Engineer: An aspartate sits among the leucines of a helical patch on our target, the anaerobic ribonucleoside-triphosphate reductase activating protein from a Bacteroidia bacterium.

The target sequence is: MLKYTSFEIVFQEVPDEVTLAFSISNCPHRCINCHSAYLRDDVGIELTQLVITKLLDKYSGEVSCVCFMGGDANKDDLFDMASFVKQIGLRTAWYSGDNNISDDKFLSVFDYIKVGEYIEKLGGLKQKTTNQRLYKITDMQLEDMTYKFWEHI

The starting nanobody is: QVQLVESGGGLVQAGGSLRLSCAVSGRIPSNRVLGWFRQAPGKEREFVATIVWRSGYTLYADSVKGRFTISRDTAKNMVFLQMNSLKIEDTALYYCAVAGLEALPGSNDPDAVLYWGQGTQVTVSS

Computed backbone of the complex, before any changes:
Amino acid sequence: MLKYTSFEIVFQEVPDEVTLAFSISNCPHRCINCHSAYLRDDVGIELTQLVITKLLDKYSGEVSCVCFMGGDANKDDLFDMASFVKQIGLRTAWYSGDNNISDDKFLSVFDYIKVGEYIEKLGGLKQKTTNQRLYKITDMQLEDMTYKFWEHI
Amino acid sequence: QVQLVESGGGLVQAGGSLRLSCAVSGRIPSNRVLGWFRQAPGKEREFVATIVWRSGYTLYADSVKGRFTISRDTAKNMVFLQMNSLKIEDTALYYCAVAGLEALPGSNDPDAVLYWGQGTQVTVSS
Repeated sequence: MLKYTSFEIVFQEVPDEVTLAFSISNCPHRCINCHSAYLRDDVGIELTQLVITKLLDKYSGEVSCVCFMGGDANKDDLFDMASFVKQIGLRTAWYSGDNNISDDKFLSVFDYIKVGEYIEKLGGLKQKTTNQRLYKITDMQLEDMTYKFWEHI
Repeated sequence: QVQLVESGGGLVQAGGSLRLSCAVSGRIPSNRVLGWFRQAPGKEREFVATIVWRSGYTLYADSVKGRFTISRDTAKNMVFLQMNSLKIEDTALYYCAVAGLEALPGSNDPDAVLYWGQGTQVTVSS
């Protein structure tokens, strides 16, 4: 099951979207100097369809996208939850710690996918030196949108 | 205030068809679900079908799957229920309803409904 420790309305993490973002626990990655190492534990609250729908009802009309920050250890549950969000008419995003997209099925349920492990020397998406990439998915095709993070620096 | 007005009920023979309409006055926020419930004499109000206003995603009660179709016209602010292959047990007062998205995972419980219509009677004869 997916568990989350926090949620936030964010405006920059998914370009051109107002995003309800969930920080997903049980992270399988062991990136050096990770700022979110506490997410490696199996902690937090179960992420359910009811949790998502209650929050969407609360922020009605303001949210355009739901982002899963993590979920790499529970990819089947992640796929099912993303499918649900897409069915109700919102865009979907995934911030993965994987270096590539492991299965093409995720292109059918995500409108945005970030890939790339955190490498401190290269920095995150806001640094032009980053190894990370944010893709926008349209009709199973990837468009590299990473430059959007550099237009406002 | 949202107001819901159903129409299209009536008397029909088993195996026949009817189309119910629900006119919605007022603005429907995109994060709402609209649907149909029904109440037969001596029974509790039960879920029939729901549609997500934003996306058009639909859900049906098992008893009506394959026979009933819910649809919407966002430009006209209307919801419809096409009822085919009608059975005597479909006889009921049919209500249009509006609820939040939280109704979807919660089983479309009547207690989650925000607004009800007045109902339109459907009577299926043998």

Analyst: That aspartate is D57, numbering each chain sequentially rather than by an antibody scheme. The nanobody's CDR3 lies against its helix, CDR1 meets the target's loop residue S60, and CDR2 covers the target's Q87 to L90. Every structure and effect here is computed, and none is confirmed by experiment.

Engineer: The first step is L101W in CDR3. The leucine rests against target T53, L56 and I88, and its backbone hydrogen-bonds to D57. True or false: the variant is predicted to bind less tightly than the start.

Analyst: True, far less tightly, and it cannot be placed reliably. Tryptophan is probably too bulky for the space leucine fills.

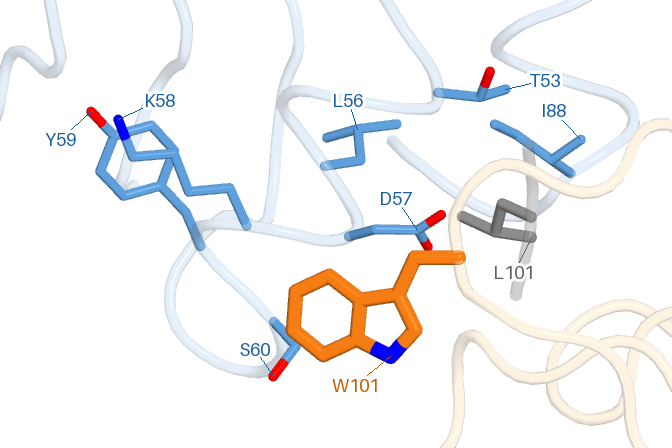
L101W overlaid on the earlier pose near T53, L56, D57 and I88, with the old side chain gray, the new one orange and target residues blue. Here and below, any dashes link polar atoms that lie close in one sampled model; the text follows the consensus of the predictions, so the two can differ.

Engineer: In CDR1, N31 leans on target S60. Does N31Y sacrifice predicted binding strength?

Analyst: Yes, a great deal, and no dependable pose emerges. A large ring may not fit where a small amide meets the loop.

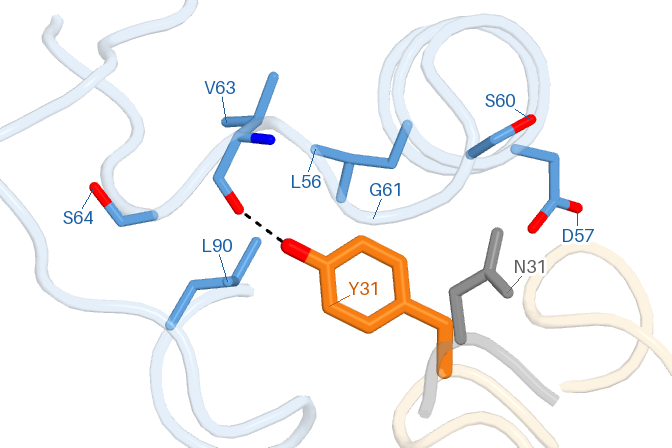
N31Y near target L56, S60 and G61.

Engineer: The nanobody's Y57, in CDR2, lies against target Q87. Is Y57N likely to hurt the interaction?

Analyst: Yes, it is expected to hurt badly, and the placement becomes uncertain. Asparagine presumably cannot replace the broad surface the ring offers Q87.

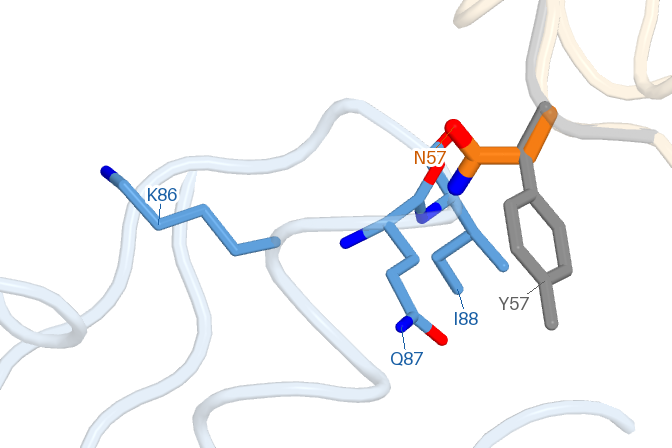
Y57N overlaid on the earlier pose beside target Q87 and I88.

Engineer: Take V52F, R54T, S55W and Y57L together in CDR2. V52 and S55 touch target I88, R54 meets G89 and L90, and Y57 meets Q87, whose backbone hydrogen-bonds to S55. Any predicted binding penalty?

Analyst: Yes, a large one, with no trustworthy pose. Crowding around I88 and loss of the serine hydroxyl are plausible causes, but no single change can be blamed.

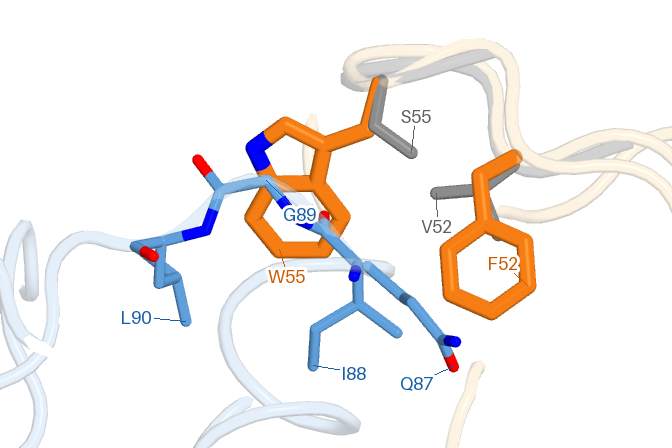
S55W and V52F overlaid on the earlier pose near target Q87, I88 and G89.

Engineer: Now G100L, E102R, P110L and A112L in CDR3. G100 grazes target D57. E102 touches K54 and makes a backbone hydrogen bond to D57, whose negative charge lies near its own. The other two have no lasting contact. True or false: predicted binding weakens.

Analyst: True, plainly, so the start remains the current lead. L100 settles against target D57, while R102 keeps the backbone bond, adds a salt bridge to D57 and touches T53 and K54. However, the nanobody's P105 loses T53. Perhaps the long arginine disturbs the loop's fit.

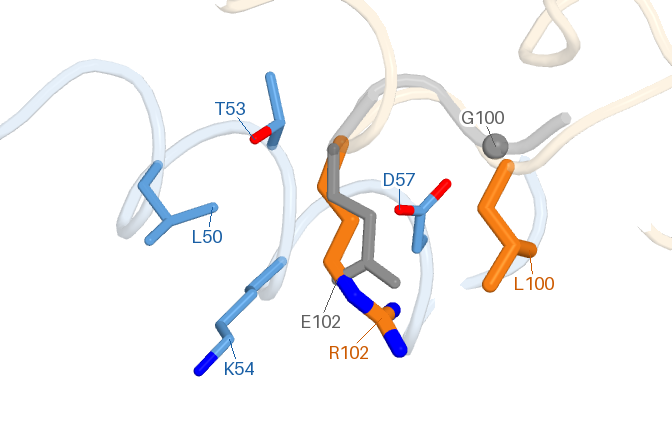
E102R and G100L near target T53, K54 and D57.

Engineer: Combine G100L and A112L with E102S and P105V instead. P105 sits against target Q49, L50 and T53. Does this sacrifice predicted strength?

Analyst: No, strength improves, and all four changes enter the current lead. L100 again meets target D57. S102 touches T53 and K54, keeps the backbone bond and adds a side-chain hydrogen bond to D57. V105 contacts Q49, L50 and F84. Replacing a repelling charge with a small hydrogen-bond donor probably helps, though it isn't tested alone.

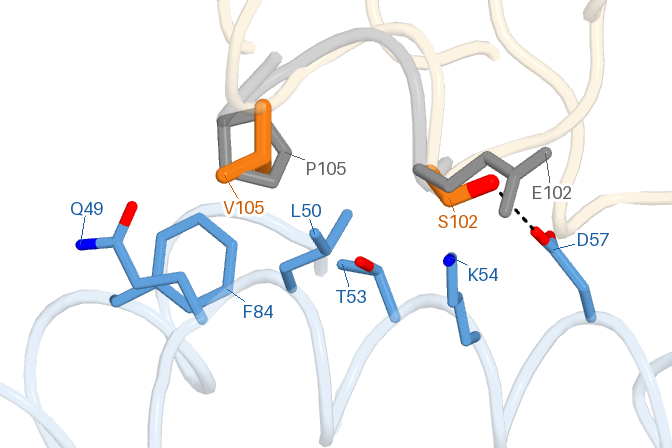
E102S and P105V near target Q49, L50, D57 and F84.

Engineer: Consider N31D, S55I, L101S and V105I. N31 now hydrogen-bonds to the target's L56 backbone as well as touching S60. S55 holds Q87 and I88, L101 meets T53, L56, D57 and I88, and V105 meets Q49, L50 and F84. Should we expect harm?

Analyst: Yes, severe predicted harm, and no convincing pose. The set removes the hydrogen-bond donors of N31 and S55 and the nonpolar bulk of L101, any of which could matter.

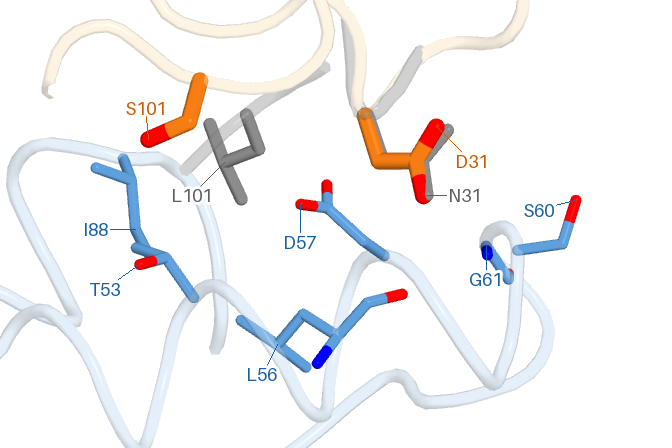
L101S and N31D overlaid on the earlier pose near target L56, D57 and S60.

Engineer: Next come R54K, S55G, Y57T and L101F. The nanobody's R54 touches target G89 and sits near the like-charged R91. S55 and Y57 still hold Q87, and L101 is as before. Any penalty in the prediction?

Analyst: Yes, a heavy one. K54 and G55 in the nanobody lose hold of the target, although T57 hydrogen-bonds to the Q87 backbone. F101 keeps target T53, L56 and D57 but trades I88 for L90, and neighbouring contacts shift. A loosened CDR2 and a repositioned CDR3 may both contribute.

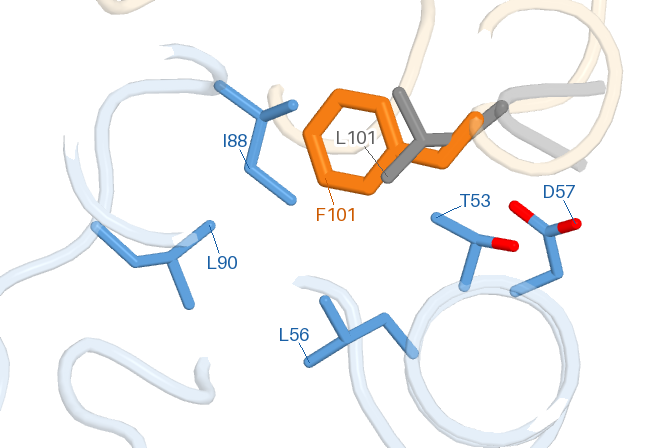
L101F near target T53, L56, I88 and L90.

Engineer: A99 in CDR3 has no persistent contact with the target. True or false: A99L is predicted to bind less tightly than the current lead.

Analyst: False, it is predicted to bind more tightly, and it carries forward. L99 makes no lasting contact either, and the nanobody's L104 and V105 lose target F84, so the contacts don't explain the gain. Leucine might support the loop from within.

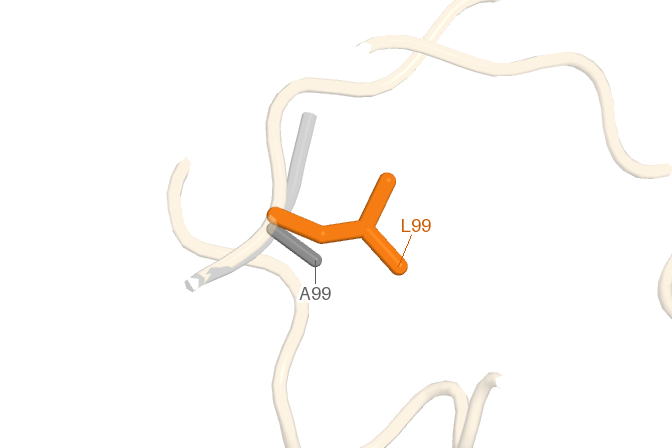
A99L, with no target residue close enough to be drawn.

Engineer: R32 in CDR1 only brushes target D57 and S60. Does R32S sacrifice predicted strength?

Analyst: Yes, plainly. Serine loses even those light contacts. Arginine's reach, or its positive charge near D57, may be useful.

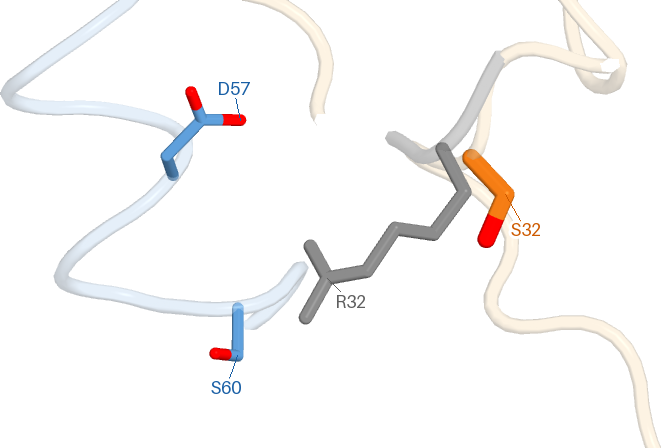
R32S near target D57 and S60.

Engineer: Is R32D, replacing that same arginine, likely to hurt?

Analyst: Yes, predicted binding falls here too. Aspartate makes no consistent contact, and the nanobody's N31 loses its bond to the target's L56 backbone. Both replacements are shorter and lack a positive charge, so either property could explain it. R32 stays.

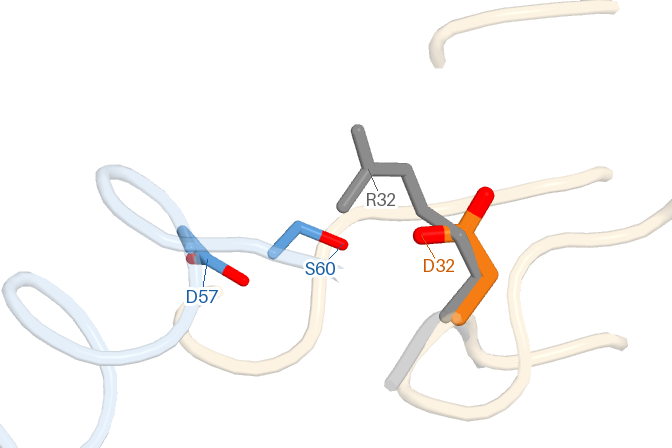
R32D near target D57 and S60.

Engineer: Take P29L and V33A in CDR1 with G106N and P110L in CDR3. P29 skims target S60, and the rest have no regular contact. Any predicted penalty?

Analyst: None, and no bonus either, so the current lead stands. L29 still skims target S60, and N106 grazes L50. S102 trades its close fit against T53 and K54 for hydrogen bonds to T53 and the K54 backbone, while L101 loses I88. The gains and losses may cancel.

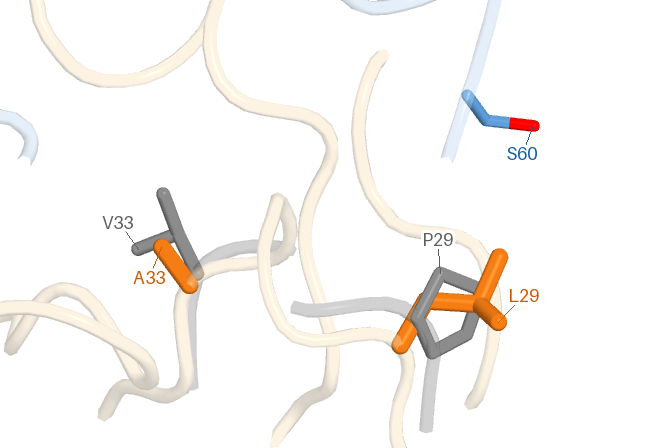
P29L and V33A, with target S60.

Engineer: Now V33A and P110L come with G106L and S107P. None of the four old residues keeps contact with the target. True or false: modelled binding weakens.

Analyst: False, it strengthens, and all four join the current lead. L106 lies against target L50, and S102 makes the same trade as in the previous step. A33, P107 and L110 make no stable contact. The leucine pairing could bury nonpolar surface and proline could stiffen the loop, but their effects aren't separated.

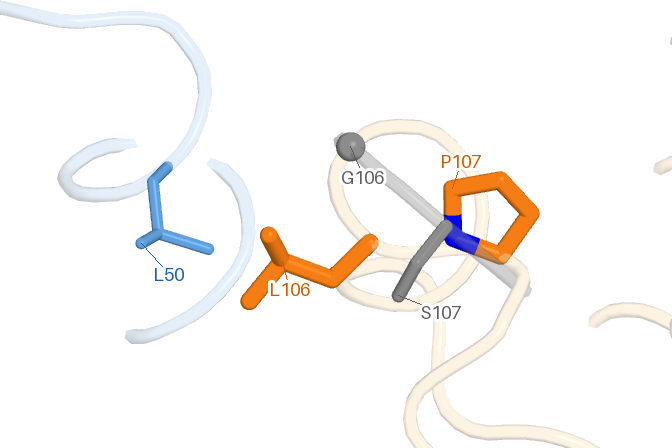
G106L and S107P near target L50.

Engineer: Consider P29S, S102E, V105P and P107S. S102 hydrogen-bonds to target T53, K54 and D57, V105 touches Q49 and L50, and neither proline has a regular contact. Does this sacrifice predicted strength?

Analyst: Yes, greatly, and the pose becomes unreliable. Three changes restore starting residues, including the negative charge beside target D57. That repulsion may contribute, but the start does dock with it, so the combination probably matters.

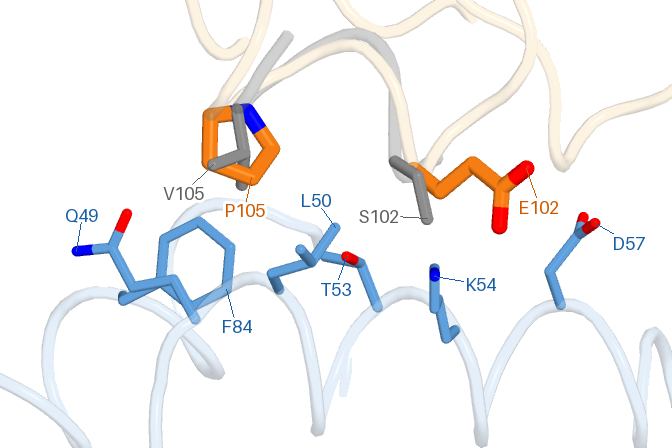
S102E and V105P near target Q49, L50, T53 and D57.

Engineer: What about R32I, L100A, L101V and V105S? R32 brushes target D57 and S60, L100 rests on D57, L101 meets T53, L56 and D57, and V105 meets Q49 and L50. Are they likely to hurt?

Analyst: Yes, the predicted loss is large, with no credible placement. Shrinking three nonpolar CDR3 side chains probably leaves gaps along the helix, and losing R32 may add to that.

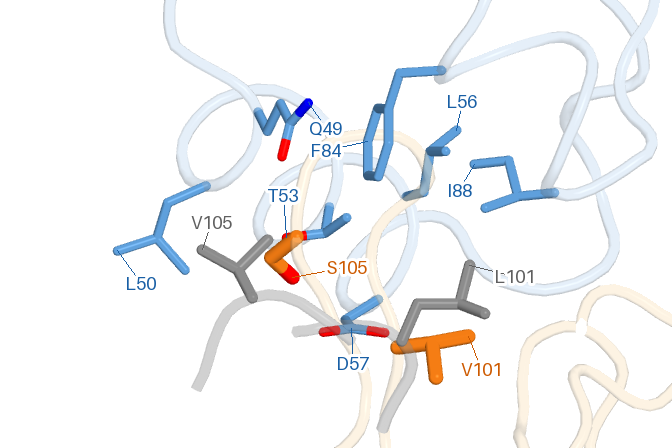
L101V and V105S overlaid on the earlier pose near target L50, T53 and L56.

Engineer: Take R54K, Y57K, S102R and L106G. R54 touches target G89, Y57 touches Q87, S102 bonds to T53, K54 and D57, and L106 covers L50. Any predicted penalty?

Analyst: Yes, a steep one, and no pose can be trusted. The tyrosine ring, serine hydroxyl and leucine side chain all go at once, and each is a possible cause.

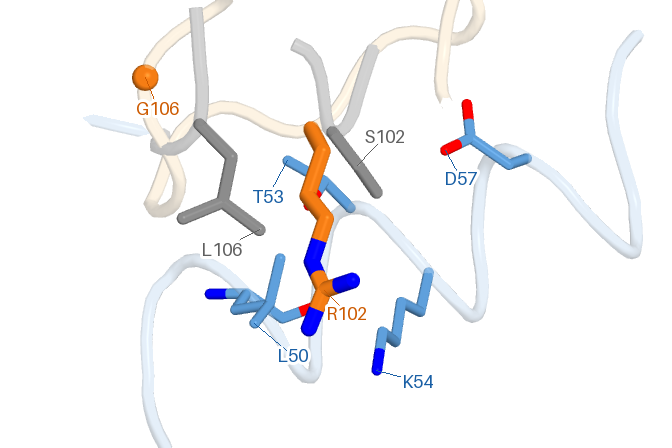
S102R and L106G overlaid on the earlier pose near target L50, K54 and D57.

Engineer: Now R54Q, Y57T, S102R and V105I. The first three start from those same contacts, and V105 touches target Q49 and L50. True or false: predicted binding is weaker than the current lead's.

Analyst: True, plainly weaker, despite new contacts. The nanobody's Q54 and T57 hydrogen-bond to the backbones of target G89 and Q87, and I105 adds F84. R102 forms a salt bridge with D57 but lacks serine's hydrogen bonds to T53 and K54. Serine may simply fit better, though the other changes cloud the comparison.

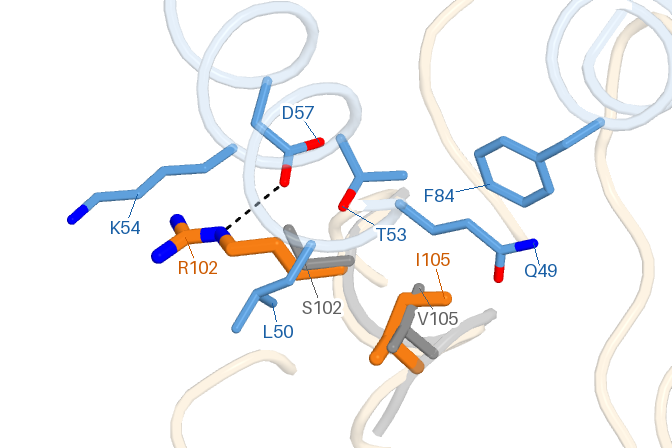
S102R and V105I near target L50, T53, D57 and F84.

Engineer: Which design is best overall?

Analyst: The one carrying V33A, A99L, G100L, E102S, P105V, G106L, S107P, P110L and A112L. It has a confidently modelled interface and is predicted to bind far better than the start.

Its sequence is: QVQLVESGGGLVQAGGSLRLSCAVSGRIPSNRALGWFRQAPGKEREFVATIVWRSGYTLYADSVKGRFTISRDTAKNMVFLQMNSLKIEDTALYYCAVLLLSALVLPNDLDLVLYWGQGTQVTVSS

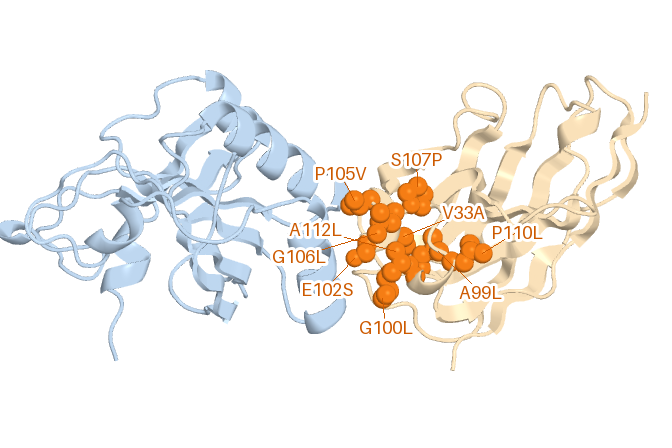
The whole final complex, with the target pale blue, the nanobody pale orange and side chains that differ from the start as orange spheres.

Engineer: So what does this target want from a binder?

Analyst: The predictions favor a nonpolar CDR3 with a small polar anchor. That means leucines at 100 and 101 against target D57, T53 and L56, serine at 102 hydrogen-bonding to T53, K54 and D57, and valine at 105 and leucine at 106 over L50. Most of these arrive in groups, so individual credit is uncertain. Leucine at 99 helps on its own, apparently indirectly.

They also favor keeping N31 and R32 beside target S60, and V52, R54, S55 and Y57 along the target's Q87 to G89, with serine's hydroxyl bonding to the backbone and tyrosine's ring covering Q87.

They argue against tryptophan at 101, tyrosine at 31, asparagine at 57, and serine or aspartate at 32. Every set that introduces a charged residue at 102 also loses ground, even when a salt bridge to target D57 forms.